User: This site on an HD domain protein from Bacillota mixes exposed hydrophobic side chains with charged and polar ones. How can a 72-residue minibinder cover the first kind while satisfying the second?

Target: MTVRERLEAQEDELLSPLAARSRDAKRSHAMEECPFRTKFQRDRDRILHSKSFRRLKHKTQVYIVAGDHYRTRMTHSLEVAQISRTIARGLRLNEDLTEAIALGHDVGHTPFGHAGEAVMAEIIGHFAHNEQSLRMVEILERGGRGLNLTGAVRDGILNHTGKGCRRRSRDASCASPTALPTSATTMTTACARDSSMRATCRAR

Starting binder: MDFEEKVIESFDDPELLSKMREILKNFPNLKSPEDQVEYFFYNVFDFKDELDEEDMEKIKKLLKDYFEKAKQ

The predicted pose of the binder on its target:
């Protein structure tokens, strides 16, 4: 039994029946399985090591937090991941899926900050952060090939806020507590909306 | 005249041109003008410190003209 297979078995034993299972996750393109990592752990790693994620460290995208400390968008994404994993653990949802979504949710911000966003909006006529985050990981990474992430991680990145969920406008289920992709989106959204977690997330 | 030719005409620095040509090598993998414009703009960031304000304005104009022509 590989390390991956043991981790998959632990998901079956420990997670809620409503939680996403990494063994059931699907990719757009066939990929050889990792002997050590689940699909969600692999997606987390591919996002963490991406150009798009590394670009979040630049000081032109600094948050002001409580006290005199300044945060980059990279630090913000790590804090969202920490909070989201805490919530996922308490609800027996998949922490690795949640972490991958949190690390990927903000990569669509331009490395030039708001000035760069204005340039892109001028050239192509639109800019939406959640859609741009998905475009970065799905298309623009790796010279146009993308990261080949699982569908569950992609859905979470696209719909991580209630605003980004197009299903809400037509037949919404993004805030539904029963849907697995919605559950991961709800956890990320809850970080931004829950008053008990706002002190940690307000650095946004 | 294609986008690479316009880039070559706009910049005289061989080192900058080399970096821009590396970005352009991946254009065949990018299926839309929107993808190409975004890809070029995001990857120029990797050497933004070697670009002055005039260079950035040239890049903006080149990308805008390319995108507008491609949308016809």
């Amino acid at each position: 039994m590989t390390v991956r297979e043991r981790l998959e078995a632990q998901e079956d034993e420990l997670l809620s029946p409503l939680a996403a299972r990494s063994r059931d996750a699907k990719r757009s393109h066939a990929m050889e399985e990792c002997p050590f990592r689940t699909k969600f752990q692999r997606d987390r790693d591919r996002i963490l090591h991406s150009k798009s994620f590394r670009r979040l460290k630049h000081k032109t995208q600094v948050y002001i937090v409580a006290g005199d400390h300044y945060r980059t968008r990279m630090t913000h994404s790590l804090e969202v991941a920490q909070i989201s994993r805490t919530i996922a653990r308490g609800l027996r949802l998949n922490e690795d899926l949640t972490e991958a979504i949190a690390l990927g949710h903000d990569v669509g911000h331009t490395p030039f900050g708001h000035a760069g966003e204005a340039v892109m909006a001028e050239i192509i006529g639109h800019f939406a952060h959640n859609e741009q985050s998905l475009r970065m990981v799905e298309i623009l990474e790796r010279g146009g090939r993308g990261l080949n992430l699982t569908g569950a991680v992609r859905d979470g990145i696209l719909n991580h806020t209630g605003k980004g969920c197009r299903r809400r406008s037509r037949d919404a289920s993004c805030a539904s507590p029963t849907a697995l992709p919605t559950s991961a989106t709800t956890m990320t959204t809850a970080c931004a909306r829950d008053s008990s977690m706002r002190a940690t997330c307000r650095a946004r | 005249m294609d986008f690479e030719e316009k880039v070559i005409e706009s910049f005289d620095d061989p080192e900058l041109l080399s970096k821009m040509r590396e970005i352009l090598k991946n254009f065949p993998n990018l299926k839309s003008p929107e993808d190409q414009v975004e890809y070029f703009f995001y990857n120029v960031f990797d050497f933004k410190d070697e670009l002055d304000e005039e260079d950035m304005e040239k890049i903006k104009k080149l990308l805008k003209d390319y995108f507008e022509k491609a949308k016809q």

Advisor: It faces the site mainly with helices 3 and 4 and the loop between them. Nothing here is measured in a lab: the structures are modelled, and each effect is judged from how a prediction rates the interface. Every candidate is compared with the template, the best design so far. Swapped residues belong to the binder, and their partners to the target.

User: What about L30→R with E38→R? L30 touches the target's G144. E38 lies against M120 and I124, hydrogen-bonds to Q132 and pairs with R135.

Advisor: The candidate ranks about level, so the template stays. R30 finds no lasting partner. R38 keeps M120 and Q132 but puts positive charge beside R135, suggesting that this salt bridge is dispensable here.

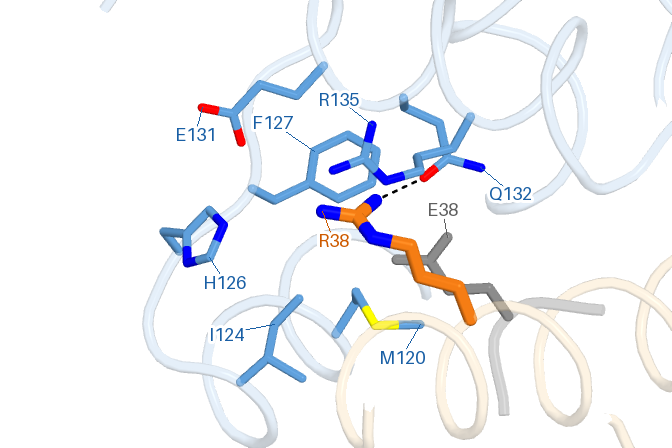
E38→R near the target's M120, Q132 and R135, with the old side chain gray, the new one orange and target residues blue. Throughout, dashed lines are the polar contacts of just the one model drawn; the discussion ignores those that don't recur across predictions.

User: In helix 4, F67 covers the target's I123 and I124. What does F67→I do?

Advisor: Computed binding hardly moves. I67 reaches only I123, so covering I124 from here seems optional.

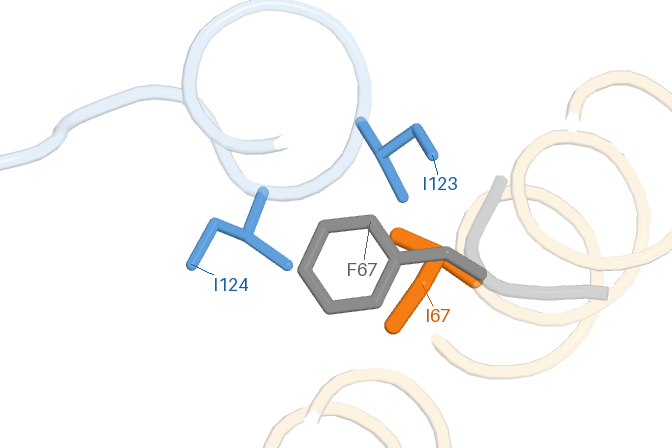
F67→I beside the target's I123 and I124.

User: Take F45→L and L63→M. F45 rests on the target's R55, H58, P111 and F112, while L63 grazes I123.

Advisor: Again, the prediction shows no real change. L45 keeps only P111, and M63 settles onto I123. One swap may offset the other, or neither may matter much.

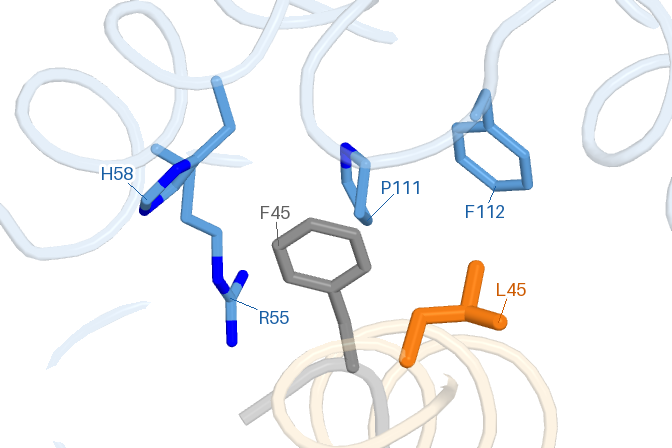
F45→L with the target's R55, H58, P111 and F112.

User: How about Y39→F and K48→E? Y39 meets the target's L140 and G143, and K48, in the loop, leans on F112.

Advisor: This is a large predicted gain, and the candidate becomes the template. F39 keeps G143. E48 lies along H58, P111 and F112, hydrogen-bonding to H58, T60 and the F112 backbone. A carboxylate can accept hydrogen bonds where lysine cannot, a plausible explanation, though the swaps are not separated.

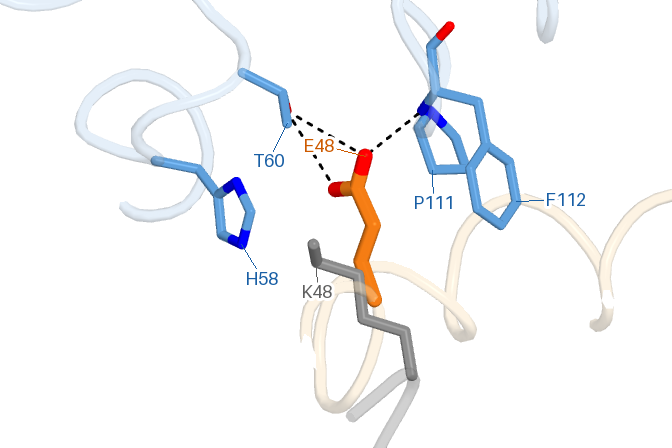
K48→E with the target's H58, T60, P111 and F112.

User: Suppose F39→Y, E48→Q and F67→Y come together. F39 touches the target's G143, E48 has those hydrogen bonds, and F67 covers I123 and I124.

Advisor: Predicted binding is much weaker. Both tyrosines keep their positions' partners, but Q48 loses the bonds to T60 and the F112 backbone. That makes the neutral amide the likeliest cause.

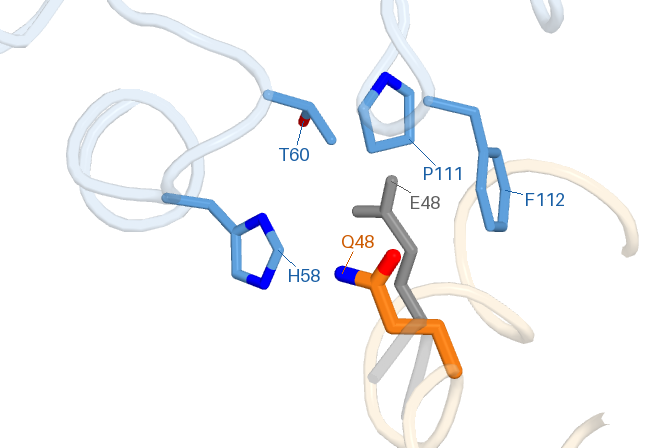
E48→Q near the target's H58, T60 and F112.

User: And F41→L with E48→L? F41 spans the target's T110, P111, F112, G116, V119 and M120, while E48 bonds to the loops nearby.

Advisor: The pair comes out behind in the prediction. L41 retains just V119 and M120, and L48 only touches F112. Lost ring coverage and lost hydrogen bonds could both contribute.

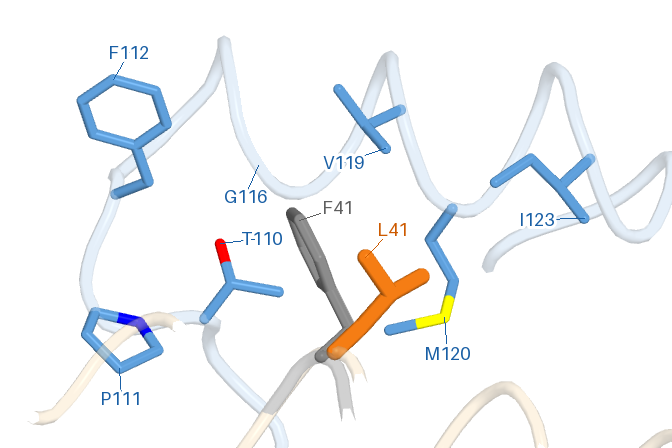
F41→L among the target's P111, F112, V119 and M120.

User: Consider L30→M and N43→L. L30 now only brushes the target's G144, and N43 hydrogen-bonds to K51 and R55.

Advisor: Computed binding goes down. M30 gains L140, G143 and G144, but L43 scarcely reaches the basic pair. The extra packing probably fails to repay the lost polar bonds.

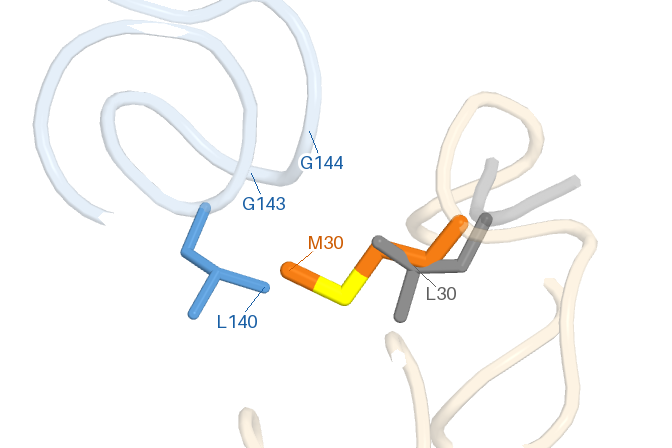
L30→M beside the target's L140, G143 and G144.

User: M56, in helix 4, touches the target's F112 and A115. What happens with M56→L?

Advisor: It ranks better and is carried into the template. L56 keeps F112 and trades A115 for V119. A branched, less flexible side chain may sit more snugly between these hydrophobic residues.

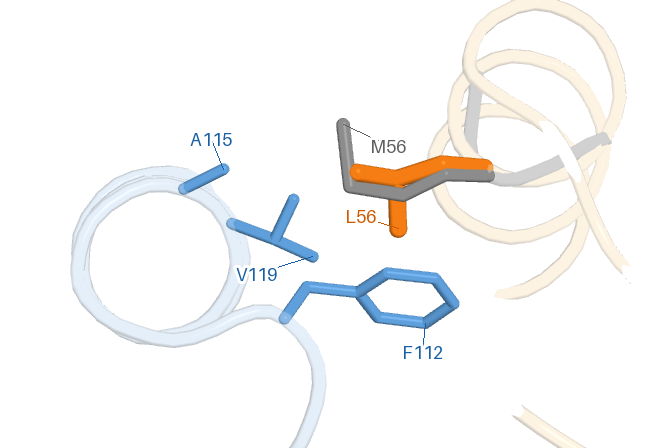
M56→L with the target's F112, A115 and V119.

User: With L56 between the target's F112 and V119, what does L56→F bring?

Advisor: A large predicted loss. F56 has the same partners, so they alone don't explain it. The binder's F41 loses the target's T110 and its Y42 loses G108, hinting that the bulkier ring disturbs helix 3.

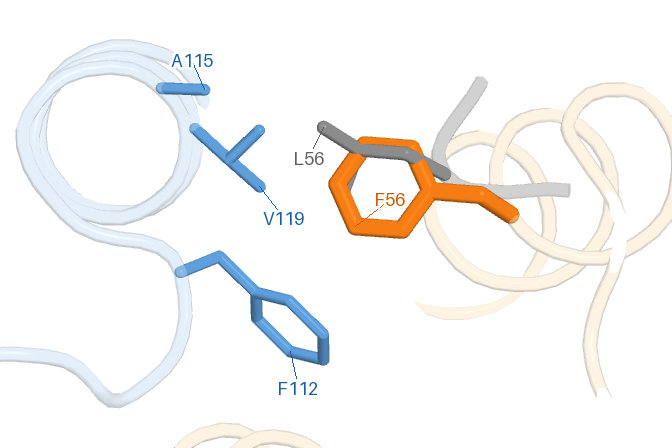
L56→F near the target's F112 and V119.

User: What of E48→A plus L56→T? E48 bonds to the target's H58, T60 and F112, and L56 contacts F112 and V119.

Advisor: The candidate falls far behind in the prediction. A48 just grazes F112, and T56 has no stable contact. Both seem too short to reach properly, and either could drive the drop.

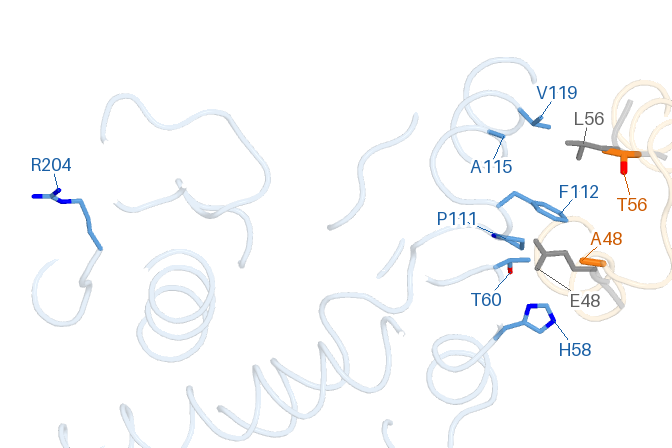
E48→A and L56→T around the target's H58, T60, F112 and V119.

User: Now D35→Y, D46→K and F67→L. D35 forms a salt bridge with the target's R135, D46 does so with K51, and F67 covers I123 and I124.

Advisor: Computed binding drops sharply. Y35 lies against R135 and I139, K46 has no partner, and L67 keeps only I123. Since isoleucine is tolerated at 67, removing the acids and bringing lysine toward a basic patch is the likelier cost.

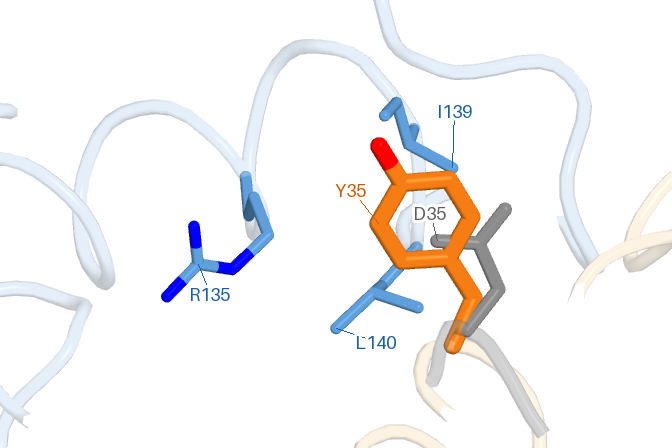
D35→Y beside the target's R135 and I139.

User: What about E48→V alone, where glutamate hydrogen-bonds to the target's H58, T60 and F112 backbone?

Advisor: It ranks worse. V48 still touches H58 and F112 but cannot make those bonds. This isolates position 48 and suggests that nonpolar contact is no substitute for the carboxylate.

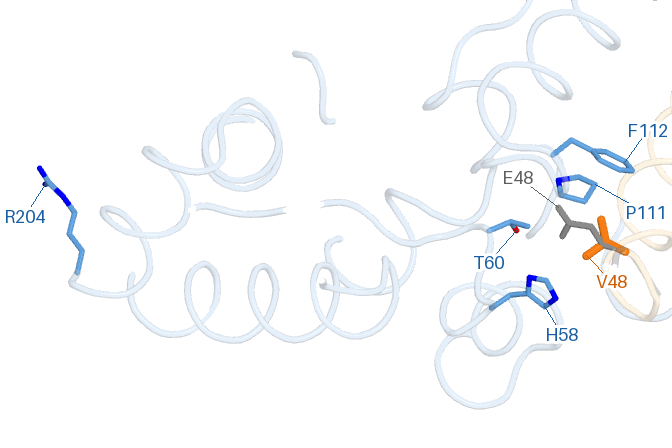
E48→V with the target's H58, T60 and F112.

User: Take F41→Y and L56→Y. Both old residues touch the target's F112 and V119, and F41 also covers T110, P111, G116 and M120.

Advisor: Predicted binding weakens greatly. Y41 keeps P111, V119 and M120, and Y56 keeps only F112. The result with phenylalanine points to crowding by a ring at 56, though Y41 may contribute.

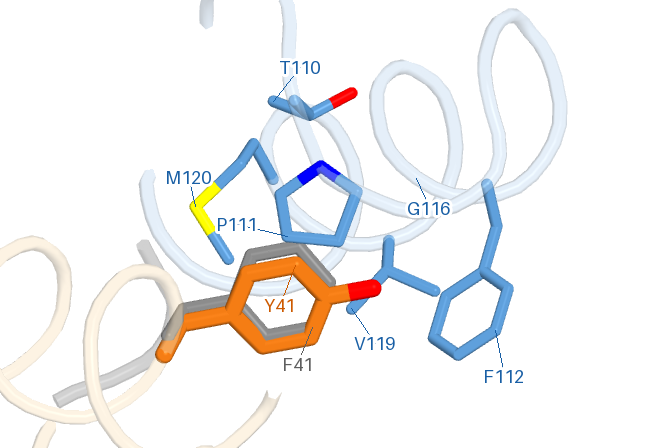
F41→Y among the target's P111, F112, V119 and M120.

User: How do F41→L, F45→V and F67→M fare? F41 spans its hydrophobic patch, F45 meets the target's R55, H58, Q61, T110 and P111, and F67 covers I123 and I124.

Advisor: They rank far worse. L41 keeps F112 and M120, V45 keeps R55, H58 and P111, and M67 keeps I123. The binder's E48 also loses its bond to H58. Shrinking neighbouring rings together probably leaves the centre poorly filled.

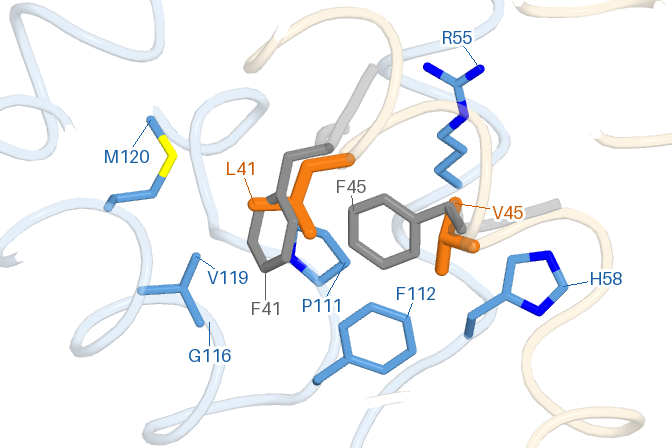
F41→L and F45→V near the target's R55, P111, F112 and M120.

User: And M20→F with E34→Q? M20, in helix 2, makes no lasting target contact, and E34 lies against the target's I124 and R135.

Advisor: Computed binding goes up, giving a new template. F20 stays off the target and Q34 keeps the same partners, while the binder's Y42 adds H109 and P111. The swapped residues' contacts don't explain the gain; a subtle shift in the binder's fold is possible.

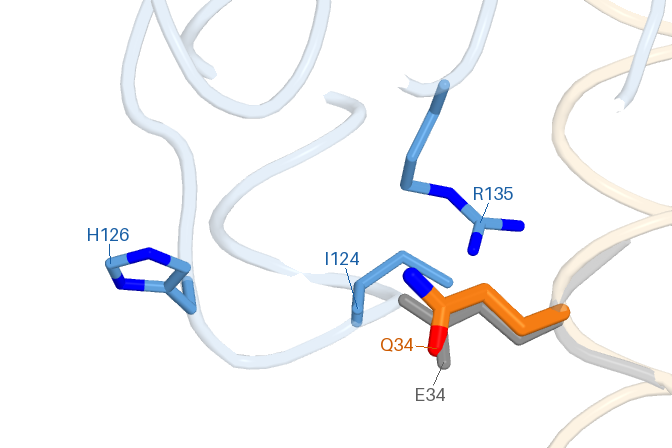
E34→Q beside the target's I124 and R135.

User: Consider F39→Y, V44→L and F67→Y. They touch the target's G143, F112, and I123 with I124, respectively.

Advisor: This candidate comes out ahead in the prediction and takes over as template. All keep their partners, while the binder's N26 gains a hydrogen bond to the G143 backbone and its V37 reaches I123. Leucine may cover F112 better, but no swap can claim the credit. The tyrosines' acceptance here further implicates E48→Q in their earlier predicted loss.

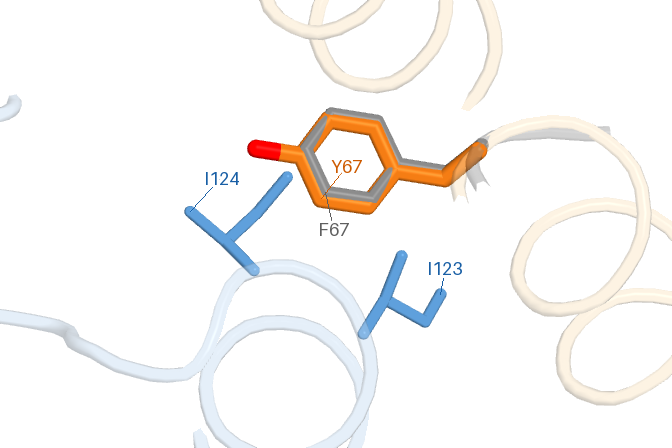
F67→Y with the target's I123 and I124.

User: What about L44→H and F45→W? L44 rests on the target's F112, and F45 on R55, H58, T110 and P111.

Advisor: The result is a predicted loss. H44 still meets F112, and W45 trades H58 for Q61, while the binder's F41 slips off F112. Histidine may be too polar there, or tryptophan too large.

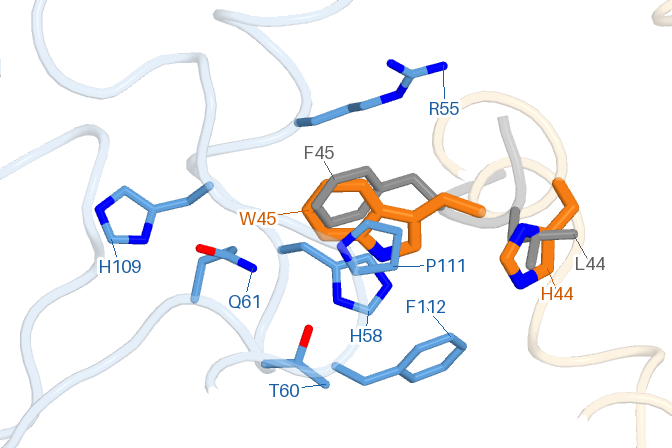
F45→W and L44→H near the target's R55, H58, Q61 and F112.

User: And D35→N with F41→Y? D35 pairs with the target's R135, and F41 spans its patch from T110 to M120.

Advisor: Predicted binding holds about steady, and the template stays. N35 hydrogen-bonds to R135, and Y41 keeps everything but T110. A neutral amide at 35 and an added hydroxyl at 41 both seem tolerable, which supports suspecting Y56 earlier.

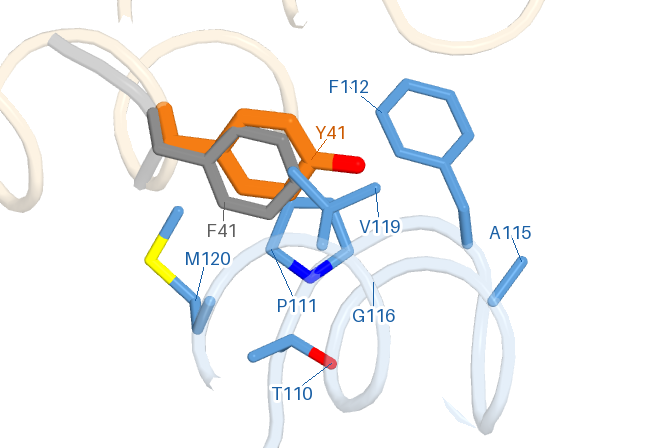
F41→Y with the target's P111, F112, G116, V119 and M120.

User: Which design is best overall?

Advisor: The current template, which ranks far better than the start and has a confidently predicted interface. It carries M20→F, E34→Q, V44→L, K48→E, M56→L and F67→Y, with position 39 back at tyrosine.

Final binder: MDFEEKVIESFDDPELLSKFREILKNFPNLKSPQDQVEYFFYNLFDFEDELDEEDLEKIKKLLKDYYEKAKQ

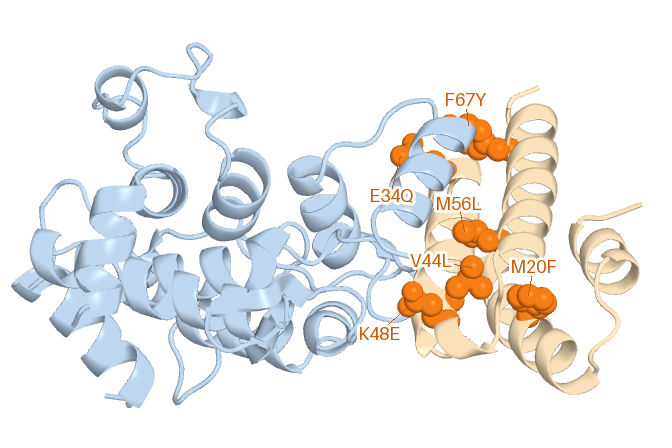
The whole final complex, with the target pale blue, the binder pale orange and side chains that differ from the start as orange spheres.

User: So what does this target want from a binder?

Advisor: The predictions favor hydrophobic cover over its P111, F112, V119 and M120, with polar partners alongside. The clearest preferences are glutamate at binder position 48, bonding to the target's H58, T60 and F112 backbone, and leucine at 56, between F112 and V119.

On helix 3, they favor phenylalanine or tyrosine at 41, leucine at 44, phenylalanine at 45, and N43 and D46 facing the target's K51 and R55, though this evidence comes from combined swaps. The binder's Y42 is central in the model but never varied. Positions 35, 38 and 67 look more forgiving.

The predictions argue against replacing the carboxylate at 48, putting a ring at 56, shrinking 41 and 45 together, and, less certainly, placing threonine at 56, leucine at 43 or lysine at 46.